# A minibinder against glutathione S-transferase

Our starting design was a helical minibinder of 92 residues, set against a glutathione S-transferase from a Gammaproteobacteria bacterium. Every structure and binding change here was computed, and none was measured.

The target: MVSEKITIYGHQASRASRPYWLLREYGLEKGKDFIEVDTGGPVTGYNEVRDSAEFLALNPYRLIPVMTHGEVVLYESQAICQYIAALLGGPLSGQTPAETARINMYGLSSISNFEPNFLPMVFRQGGDEGRARYTANLEPLLSALNSELINRDYLIGESRGRFTVADVMMASVVGQYGRAIKFDFSPWPDVESWVQLTTRRDAFYPPRDMKVKPD

The starting binder: SEDEDLEFLLYLLAQEFRQSGGSDDDDDDDENRRRIEQTAEQLADYIKDEDDEEVERTLRFLRRELVKHFSPRIARRIFRRVVELIIEDKRR

Backbone model:
């Protein structure tokens, strides 16, 4: 376990960005501390790794991300995030069974409640009417989230809260998609503040110096 | 940053384009017309409320980034449509 690195089969332009964000929050560097096996994806086109018999043995659904760590093989980005937090521990992880249960609750809610309503708006499904419909579906969910965030900075912990993997999992959906479509969070000011706090962290995106400079 | 958010949006739109049956390597680009329109509409919605100077900067950035996510042919069609939609929006 100590001698084995986490390997992520994926691509930064995919849901693999979620465990990549968490790994950066731990101060870990791709190439040094964990391995990326670039599978491409729907964005850049799938490559030979994603279609290989080896990858299909790891995840027969052929979805990314997939994580390996020694004998452990996982798919589902939020499960991978929770594994990483459990493995590495510290303040980003749950400190009690109750915190860990709530972290799992937020991870499940991010993909079961929020993502199915944000993602169609990213794709402009149904145009303006679709956006109104998905926004209406989100209203009770965002109101509940806003109530959880009153007088808090983060989802887990006492007082104003502690930034944890719960925030990574939720903000990678609510915050990242919300920013990408310029979603109007003003009716939910505590969600709006939380989106700003979480998605403006240095670790949210890869370091800027890795990008090719334009001429 | 707004450039990073646009890069992320482009990643998502390219993902949807391919998953909905769009193909960069076929000769049925006309079957992709609806997918190109949807992609262009979302990108134009992202840009349309910027002032004219900022729109020009963002369009230059978008042109460079589209070819990283789509074939050159599809990227040119998307970009052209984005520009058309912004011009149509500004005339109202």
């Amino acid at each position: 376990m100590v001698s084995e690195k986490i390997t992520i089969y994926g691509h930064q332009a995919s849901r693999a960005s979620r465990p990549y964000w968490l790994l950066r929050e731990y101060g870990l560097e791709k190439g040094k501390d964990f391995i990326e096996v670039d599978t491409g994806g729907p964005v850049t086109g799938y490559n030979e790794v994603r279609d290989s018999a080896e990858f299909l043995a790891l995840n027969p659904y052929r979805l990314i991300p997939v994580m390996t760590h020694g004998e452990v093989v996982l798919y589902e980005s939020q499960a991978i995030c929770q594994y990483i937090a459990a493995l590495l521990g510290g303040p980003l992880s749950g400190q009690t069974p109750a915190e860990t249960a709530r972290i799992n609750m937020y991870g499940l809610s991010s993909i079961s409640n929020f993502e199915p309503n944000f993602l169609p708006m990213v794709f402009r499904q149904g145009g303006d009417e679709g956006r109104a419909r998905y926004t209406a579906n989100l209203e009770p969910l965002l109101s509940a989230l806003n109530s959880e965030l009153i007088n808090r900075d983060y989802l887990i912990g006492e007082s104003r809260g502690r930034f944890t993997v719960a925030d990574v999992m939720m903000a990678s959906v609510v915050g990242q998609y919300g920013r990408a479509i310029k979603f109007d969070f003003s009716p939910w000011p505590d969600v709006e503040s939380w989106v700003q706090l979480t998605t403006r962290r240095d670790a949210f995106y890869p370091p800027r110096d890795m990008k090719v400079k334009p001429d | 940053s707004e450039d990073e958010d646009l890069e992320f949006l482009l990643y998502l739109l390219a993902q949807e384009f391919r998953q909905s049956g769009g193909s960069d390597d076929d000769d049925d680009d006309d079957e992709n017309r609806r997918r190109i329109e949807q992609t262009a509409e979302q990108l134009a919605d992202y840009i349309k409320d910027e002032d004219d100077e900022e729109v020009e900067r963002t369009l230059r950035f978008l042109r460079r980034e589209l070819v990283k996510h789509f074939s050159p042919r599809i990227a040119r069609r998307i970009f052209r449509r984005v520009v058309e939609l912004i011009i149509e929006d500004k005339r109202r």

Helix 1 supplied most of the interface. Its acidic Glu4, Asp5 and Glu7 faced the target's Tyr205, Arg179 and Lys211, while its Phe8 and Leu12 lay on a largely nonpolar patch around Val122, Tyr177 and Ala180. Helix 2 reached the target's Arg124 and Lys182, and helix 3 touched Val43. Each variant was compared with the reference, meaning the best design up to that point.

## The middle of helix 1 and the edge of helix 3

We begin with Leu12Ile in the binder, whose predicted hold on the target was far looser. Leucine had rested against the target's Val122 and Tyr177, but with isoleucine the binder could not be placed reliably. Isoleucine branches next to the backbone, which may have suited both the helix and this patch less well.

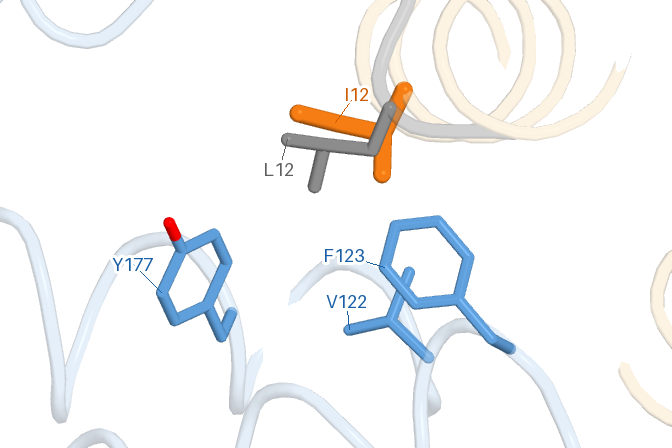
Leu12Ile, with the old side chain in gray, the new one in orange, and the target's Val122, Phe123 and Tyr177 in blue. The close-ups each come from a single predicted structure, whose polar contacts are dashed; the text follows the consensus of the predictions, so the two can differ.

The short version for Lys68Glu, in helix 3, was that binding was predicted to be much worse. The lysine had only grazed the target's Thr44, yet reversing its charge left no dependable model of the complex. So faint a contact did not explain the result.

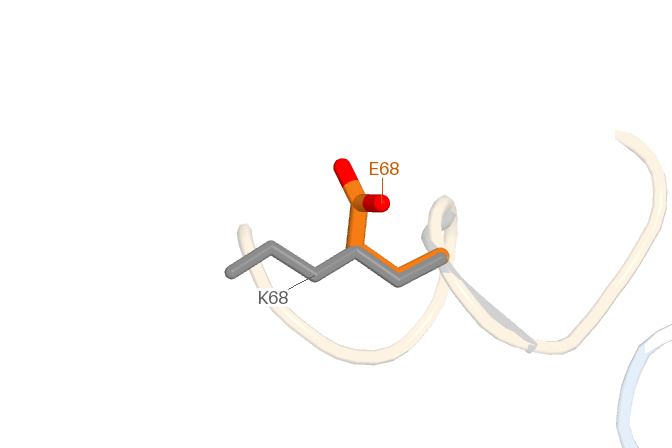
Lys68Glu, laid onto the earlier design's pose, with no target residue close enough to draw.

The Leu12Phe variant was expected to bind more avidly than the reference. The ring kept the contact with the target's Tyr177, gave up Val122, and reached Arg15, Leu119 and Phe123. In helix 2, the binder's Gln42 also gained hydrogen bonds to the target backbone at Met121 and Val122. A larger, flat side chain probably filled this partly aromatic site better, and the variant became the reference.

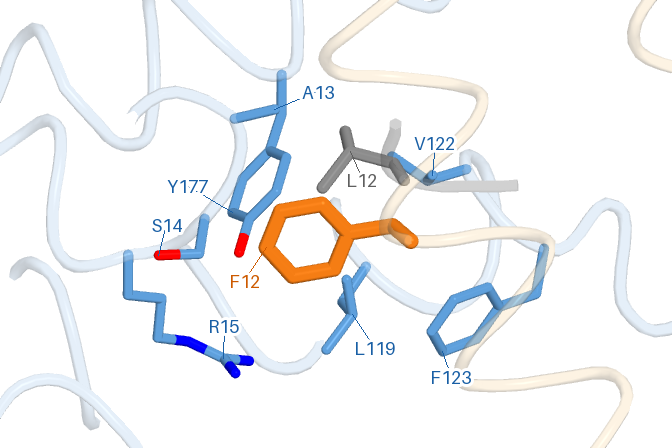
Leu12Phe among the target's Arg15, Leu119, Val122, Phe123 and Tyr177.

Phe8Tyr, a helical turn away, was predicted to be strongly affinity-reducing. Phenylalanine had sat against the target's Gln176, Tyr177 and Ala180, and with tyrosine the binder's placement became uncertain. The only addition was a hydroxyl, which perhaps lacked room or a hydrogen-bond partner.

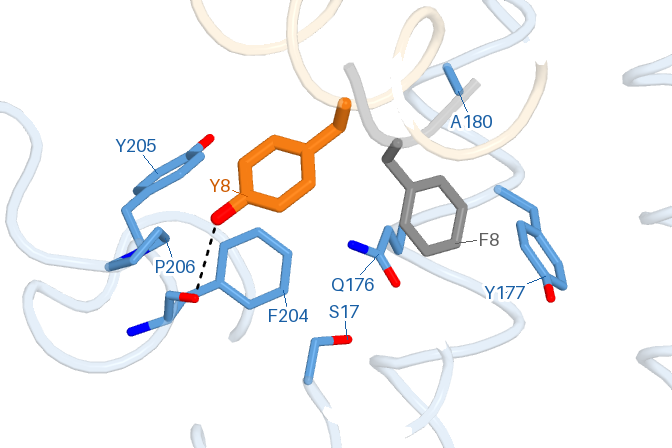
Phe8Tyr with target residues including Gln176, Tyr177, Ala180 and Tyr205.

## Along helix 1 and across to helix 2

With Glu4Asp, predicted binding improved. The shorter side chain stayed against the target's Tyr205 and added a salt bridge to Arg208, although the binder's Arg18 lost touch with the target's Val43. Since the charge was unchanged, the benefit plausibly came from where the carboxylate sat. Asp4 joined Phe12 in the reference.

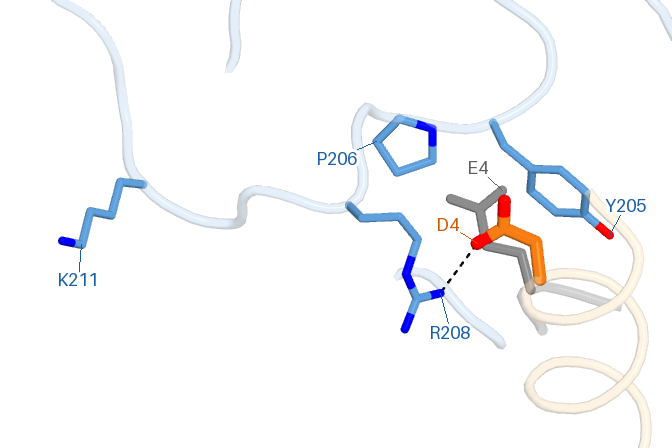
Glu4Asp beside the target's Tyr205, Pro206, Arg208 and Lys211.

Next came Glu7Met together with Phe12Leu, and the modelled grip was far looser. Glu7, by now paired with the target's Arg208, traded that salt bridge for a contact with Met210. Leucine at position 12 regained the target's Val122 but lost Ser14, Arg15 and Leu119. The binder also lost Asp4's bridge to Arg208 and Gln38's hydrogen bond to the Phe123 backbone. Undoing the earlier gain at position 12 probably contributed, but methionine's share was never isolated.

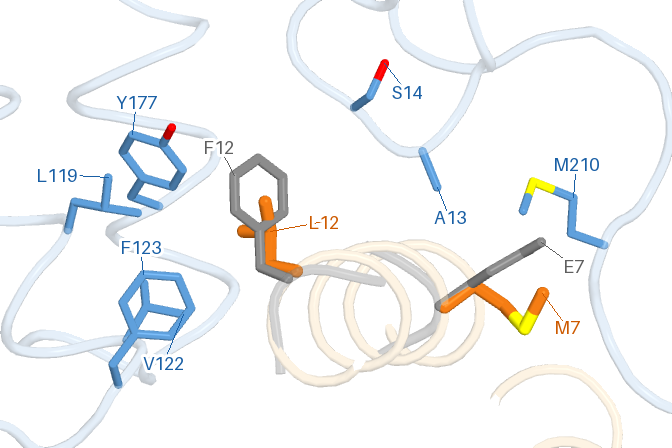
Phe12Leu and Glu7Met with target residues including Leu119, Val122, Phe123, Tyr177 and Met210.

For Gln15Glu with Tyr46Phe, the prediction in short was better binding. Position 15, in helix 1, went from brushing the target's Pro42 to brushing its Tyr46 and Arg50, where a negative charge might be welcome. The binder's own position 46, in helix 2, stayed against the target's Ala180 and Lys182 but lost a backbone hydrogen bond to that lysine. Lys182 also switched salt-bridge partners, from the binder's Glu50 to its Glu2. Neither mutation could be credited alone, and both were carried forward.

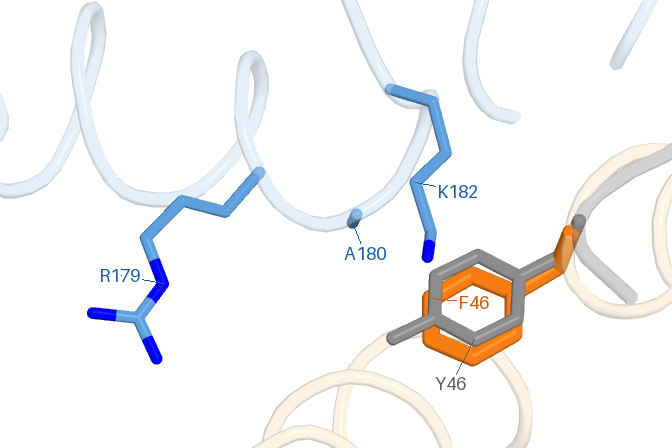
Tyr46Phe beside the target's Arg179, Ala180 and Lys182.

## Around the rim

The Asp25Glu variant was expected to bind about as well as the reference, and was not kept. Neither acid made lasting contact with the target from this binder loop, so the extra length presumably had little to act on.

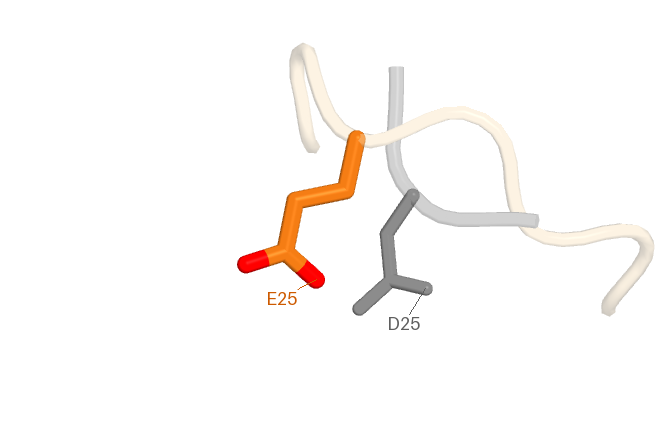
Asp25Glu, with no target residue near enough to show.

Glu2Ser, near the start of helix 1, was computed to be roughly affinity-neutral. Serine gave up the salt bridge to the target's Lys182, suggesting that this pairing was worth little, as is common where water competes for charges. The reference kept Glu2.

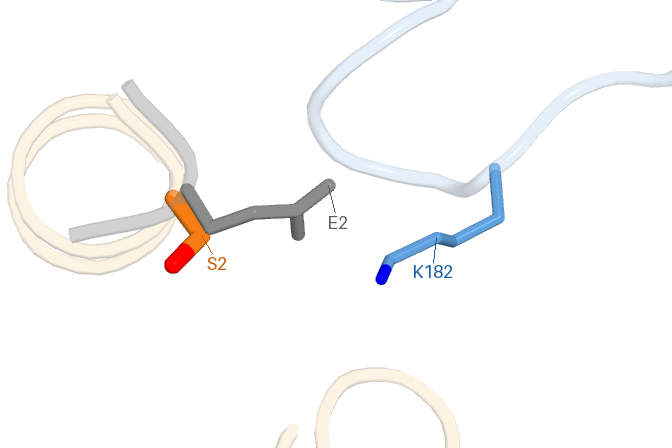
Glu2Ser and the target's Lys182.

With His69Phe and Val82Ala together, predicted binding was essentially untouched. In helix 3, histidine had skimmed the target's Pro42 and Val43, and phenylalanine added only equally faint contacts with His11 and Thr44. Position 82, in helix 4, had no persistent target contact either way. Neither mutation was retained.

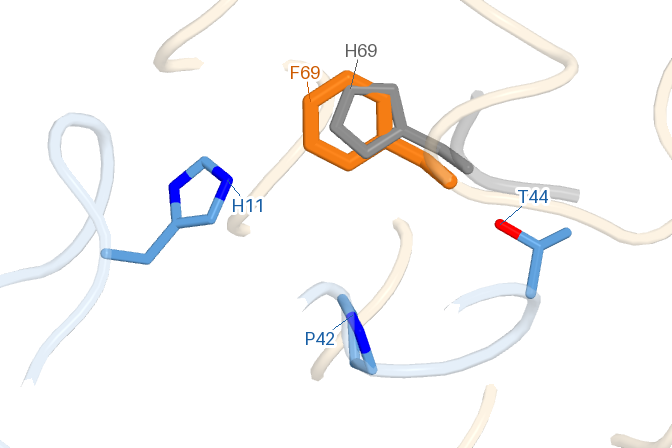
His69Phe near the target's His11, Pro42 and Thr44.

## Facing the target's Arg124 and Arg179

Gln38Met, in helix 2, left the modelled hold neither clearly tighter nor looser. Methionine still leaned on the target's Arg124 but could not reproduce glutamine's hydrogen bond to the Phe123 backbone. Either that bond mattered little or nonpolar contact made up for it. Gln38 stayed.

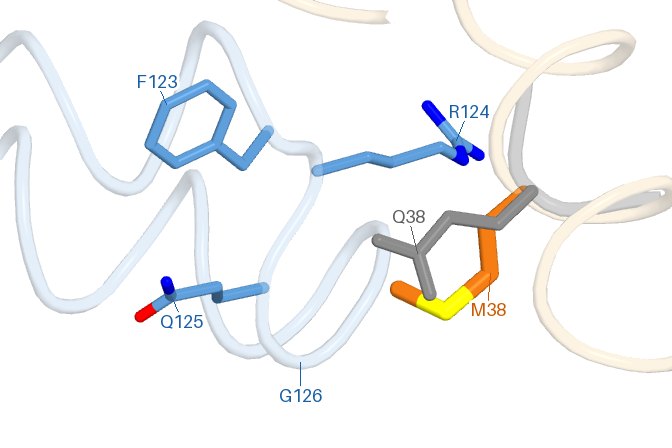
Gln38Met alongside the target's Phe123, Arg124, Gln125 and Gly126.

The short version for Glu16Ile with Glu41Trp was much worse predicted binding. Glu16, in helix 1, had lain against the target's Phe123, and Glu41, in helix 2, had formed a salt bridge with Arg124. With both made hydrophobic, no trustworthy bound arrangement emerged. Branching at 16, bulk at 41 or lost charge could each have contributed.

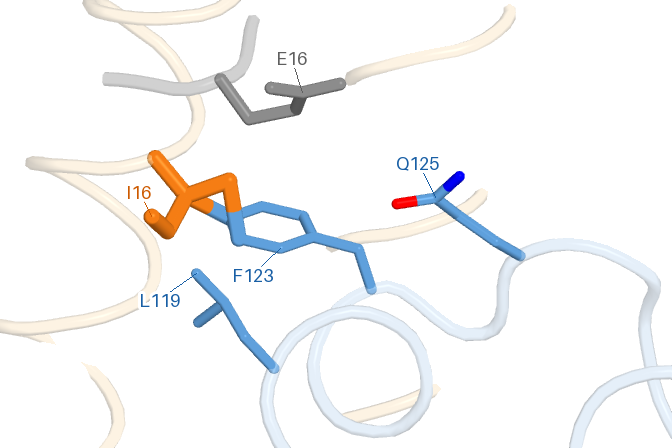
Glu16Ile near the target's Leu119, Phe123 and Gln125.

The Asp5Asn variant was expected to bind far less avidly than the reference. From helix 1, aspartate had made a salt bridge to the target's Arg179 and a hydrogen bond to Tyr205. Asparagine is similar in shape but neutral, and with it the binder found no convincing position. That pointed to the charge as the important feature.

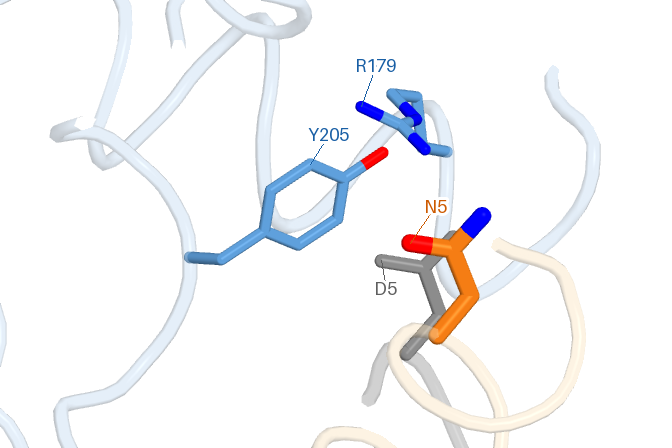
Asp5Asn with the target's Arg179 and Tyr205.

Glu41Arg with Lys68Glu came out roughly affinity-neutral in the prediction. Arg41 still lay against the target's Arg124, although a salt bridge had become a meeting of like charges, and position 68 grazed the target's Val43 before and after. Recall that Lys68Glu alone had fared very badly in the starting design. The improved interface may have tolerated it, or the opposite charge changes may have offset each other; the contacts did not settle this. The reference was unchanged.

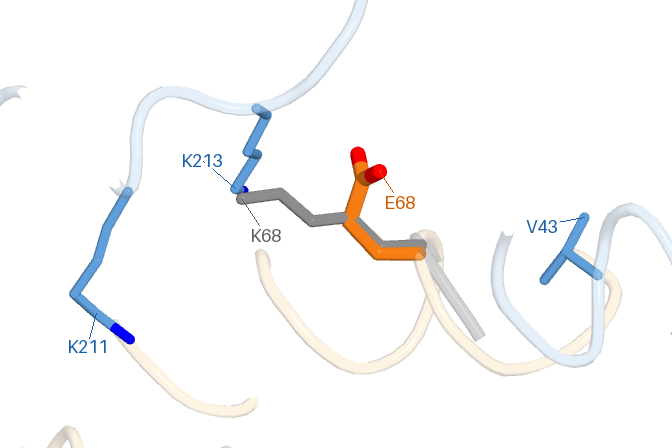
Lys68Glu with the target's Val43, Lys211 and Lys213.

## The binder's periphery

With Glu2Asp, predicted binding was about the same, and the mutation was not adopted. The shorter acid preserved the bridge to the target's Lys182, while the binder's Arg18 lost contact with the target's Pro42. Together with the serine variant, this suggested a permissive position.

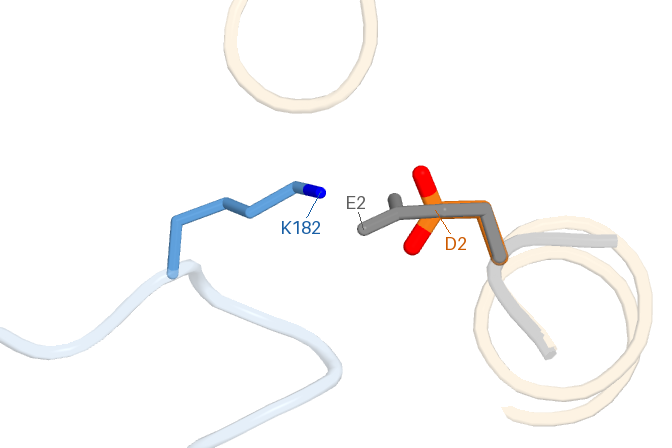
Glu2Asp and the target's Lys182.

Arg92Gln made the computed hold neither appreciably tighter nor looser. At the binder's C-terminus, neither side chain engaged the target steadily, which probably explained the indifference. Arg92 remained.

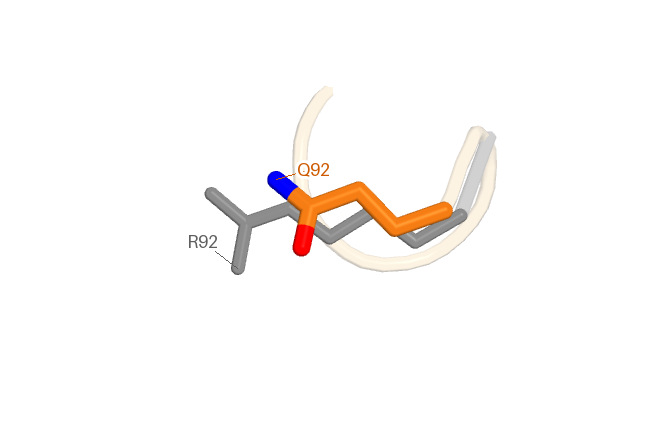
Arg92Gln, with no target residue within drawing distance.

## What this target wants from a binder

The best design overall carried Glu4Asp, Leu12Phe, Gln15Glu and Tyr46Phe. It was predicted to bind far better than the start, with a confidently modelled interface.

Its sequence: SEDDDLEFLLYFLAEEFRQSGGSDDDDDDDENRRRIEQTAEQLADFIKDEDDEEVERTLRFLRRELVKHFSPRIARRIFRRVVELIIEDKRR

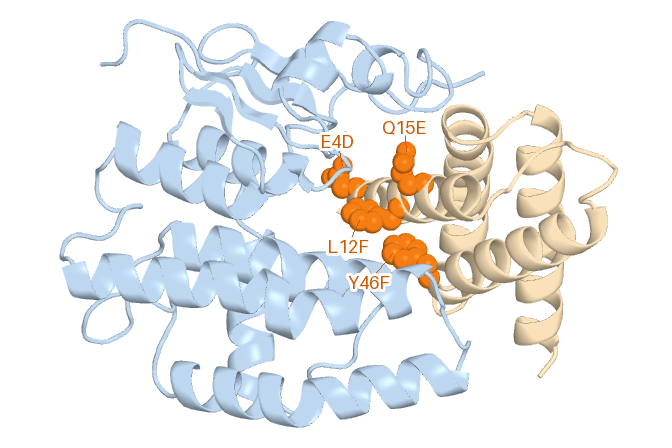
The whole final complex, with the target in pale blue, the binder in pale orange, and side chains that differ from the start as orange spheres.

The predictions favored a helix 1 with phenylalanine at both 8 and 12, lying on the target surface formed by Leu119, Phe123, Tyr177 and Ala180. Beside those rings they favored short acids, with Asp5 facing the target's Arg179 and Asp4 facing Arg208 and Lys211. The binder's Glu7 also paired with Arg208, though it was never tested alone, and Glu15 and Phe46 were favored as a pair. Helix 2 added polar contacts along the target's Met121 to Arg124, with some latitude at binder positions 38 and 41.

The predictions argued against isoleucine at 12, tyrosine at 8 and neutral asparagine at 5. They also disfavored Glu7Met combined with a return to Leu12, and Glu16Ile combined with Glu41Trp, while Lys68Glu was a risk that depended on context. The mutations tried at binder positions 2, 25, 69, 82 and 92 made little predicted difference, so the clearest guidance concerned ring shape and acid placement on helix 1.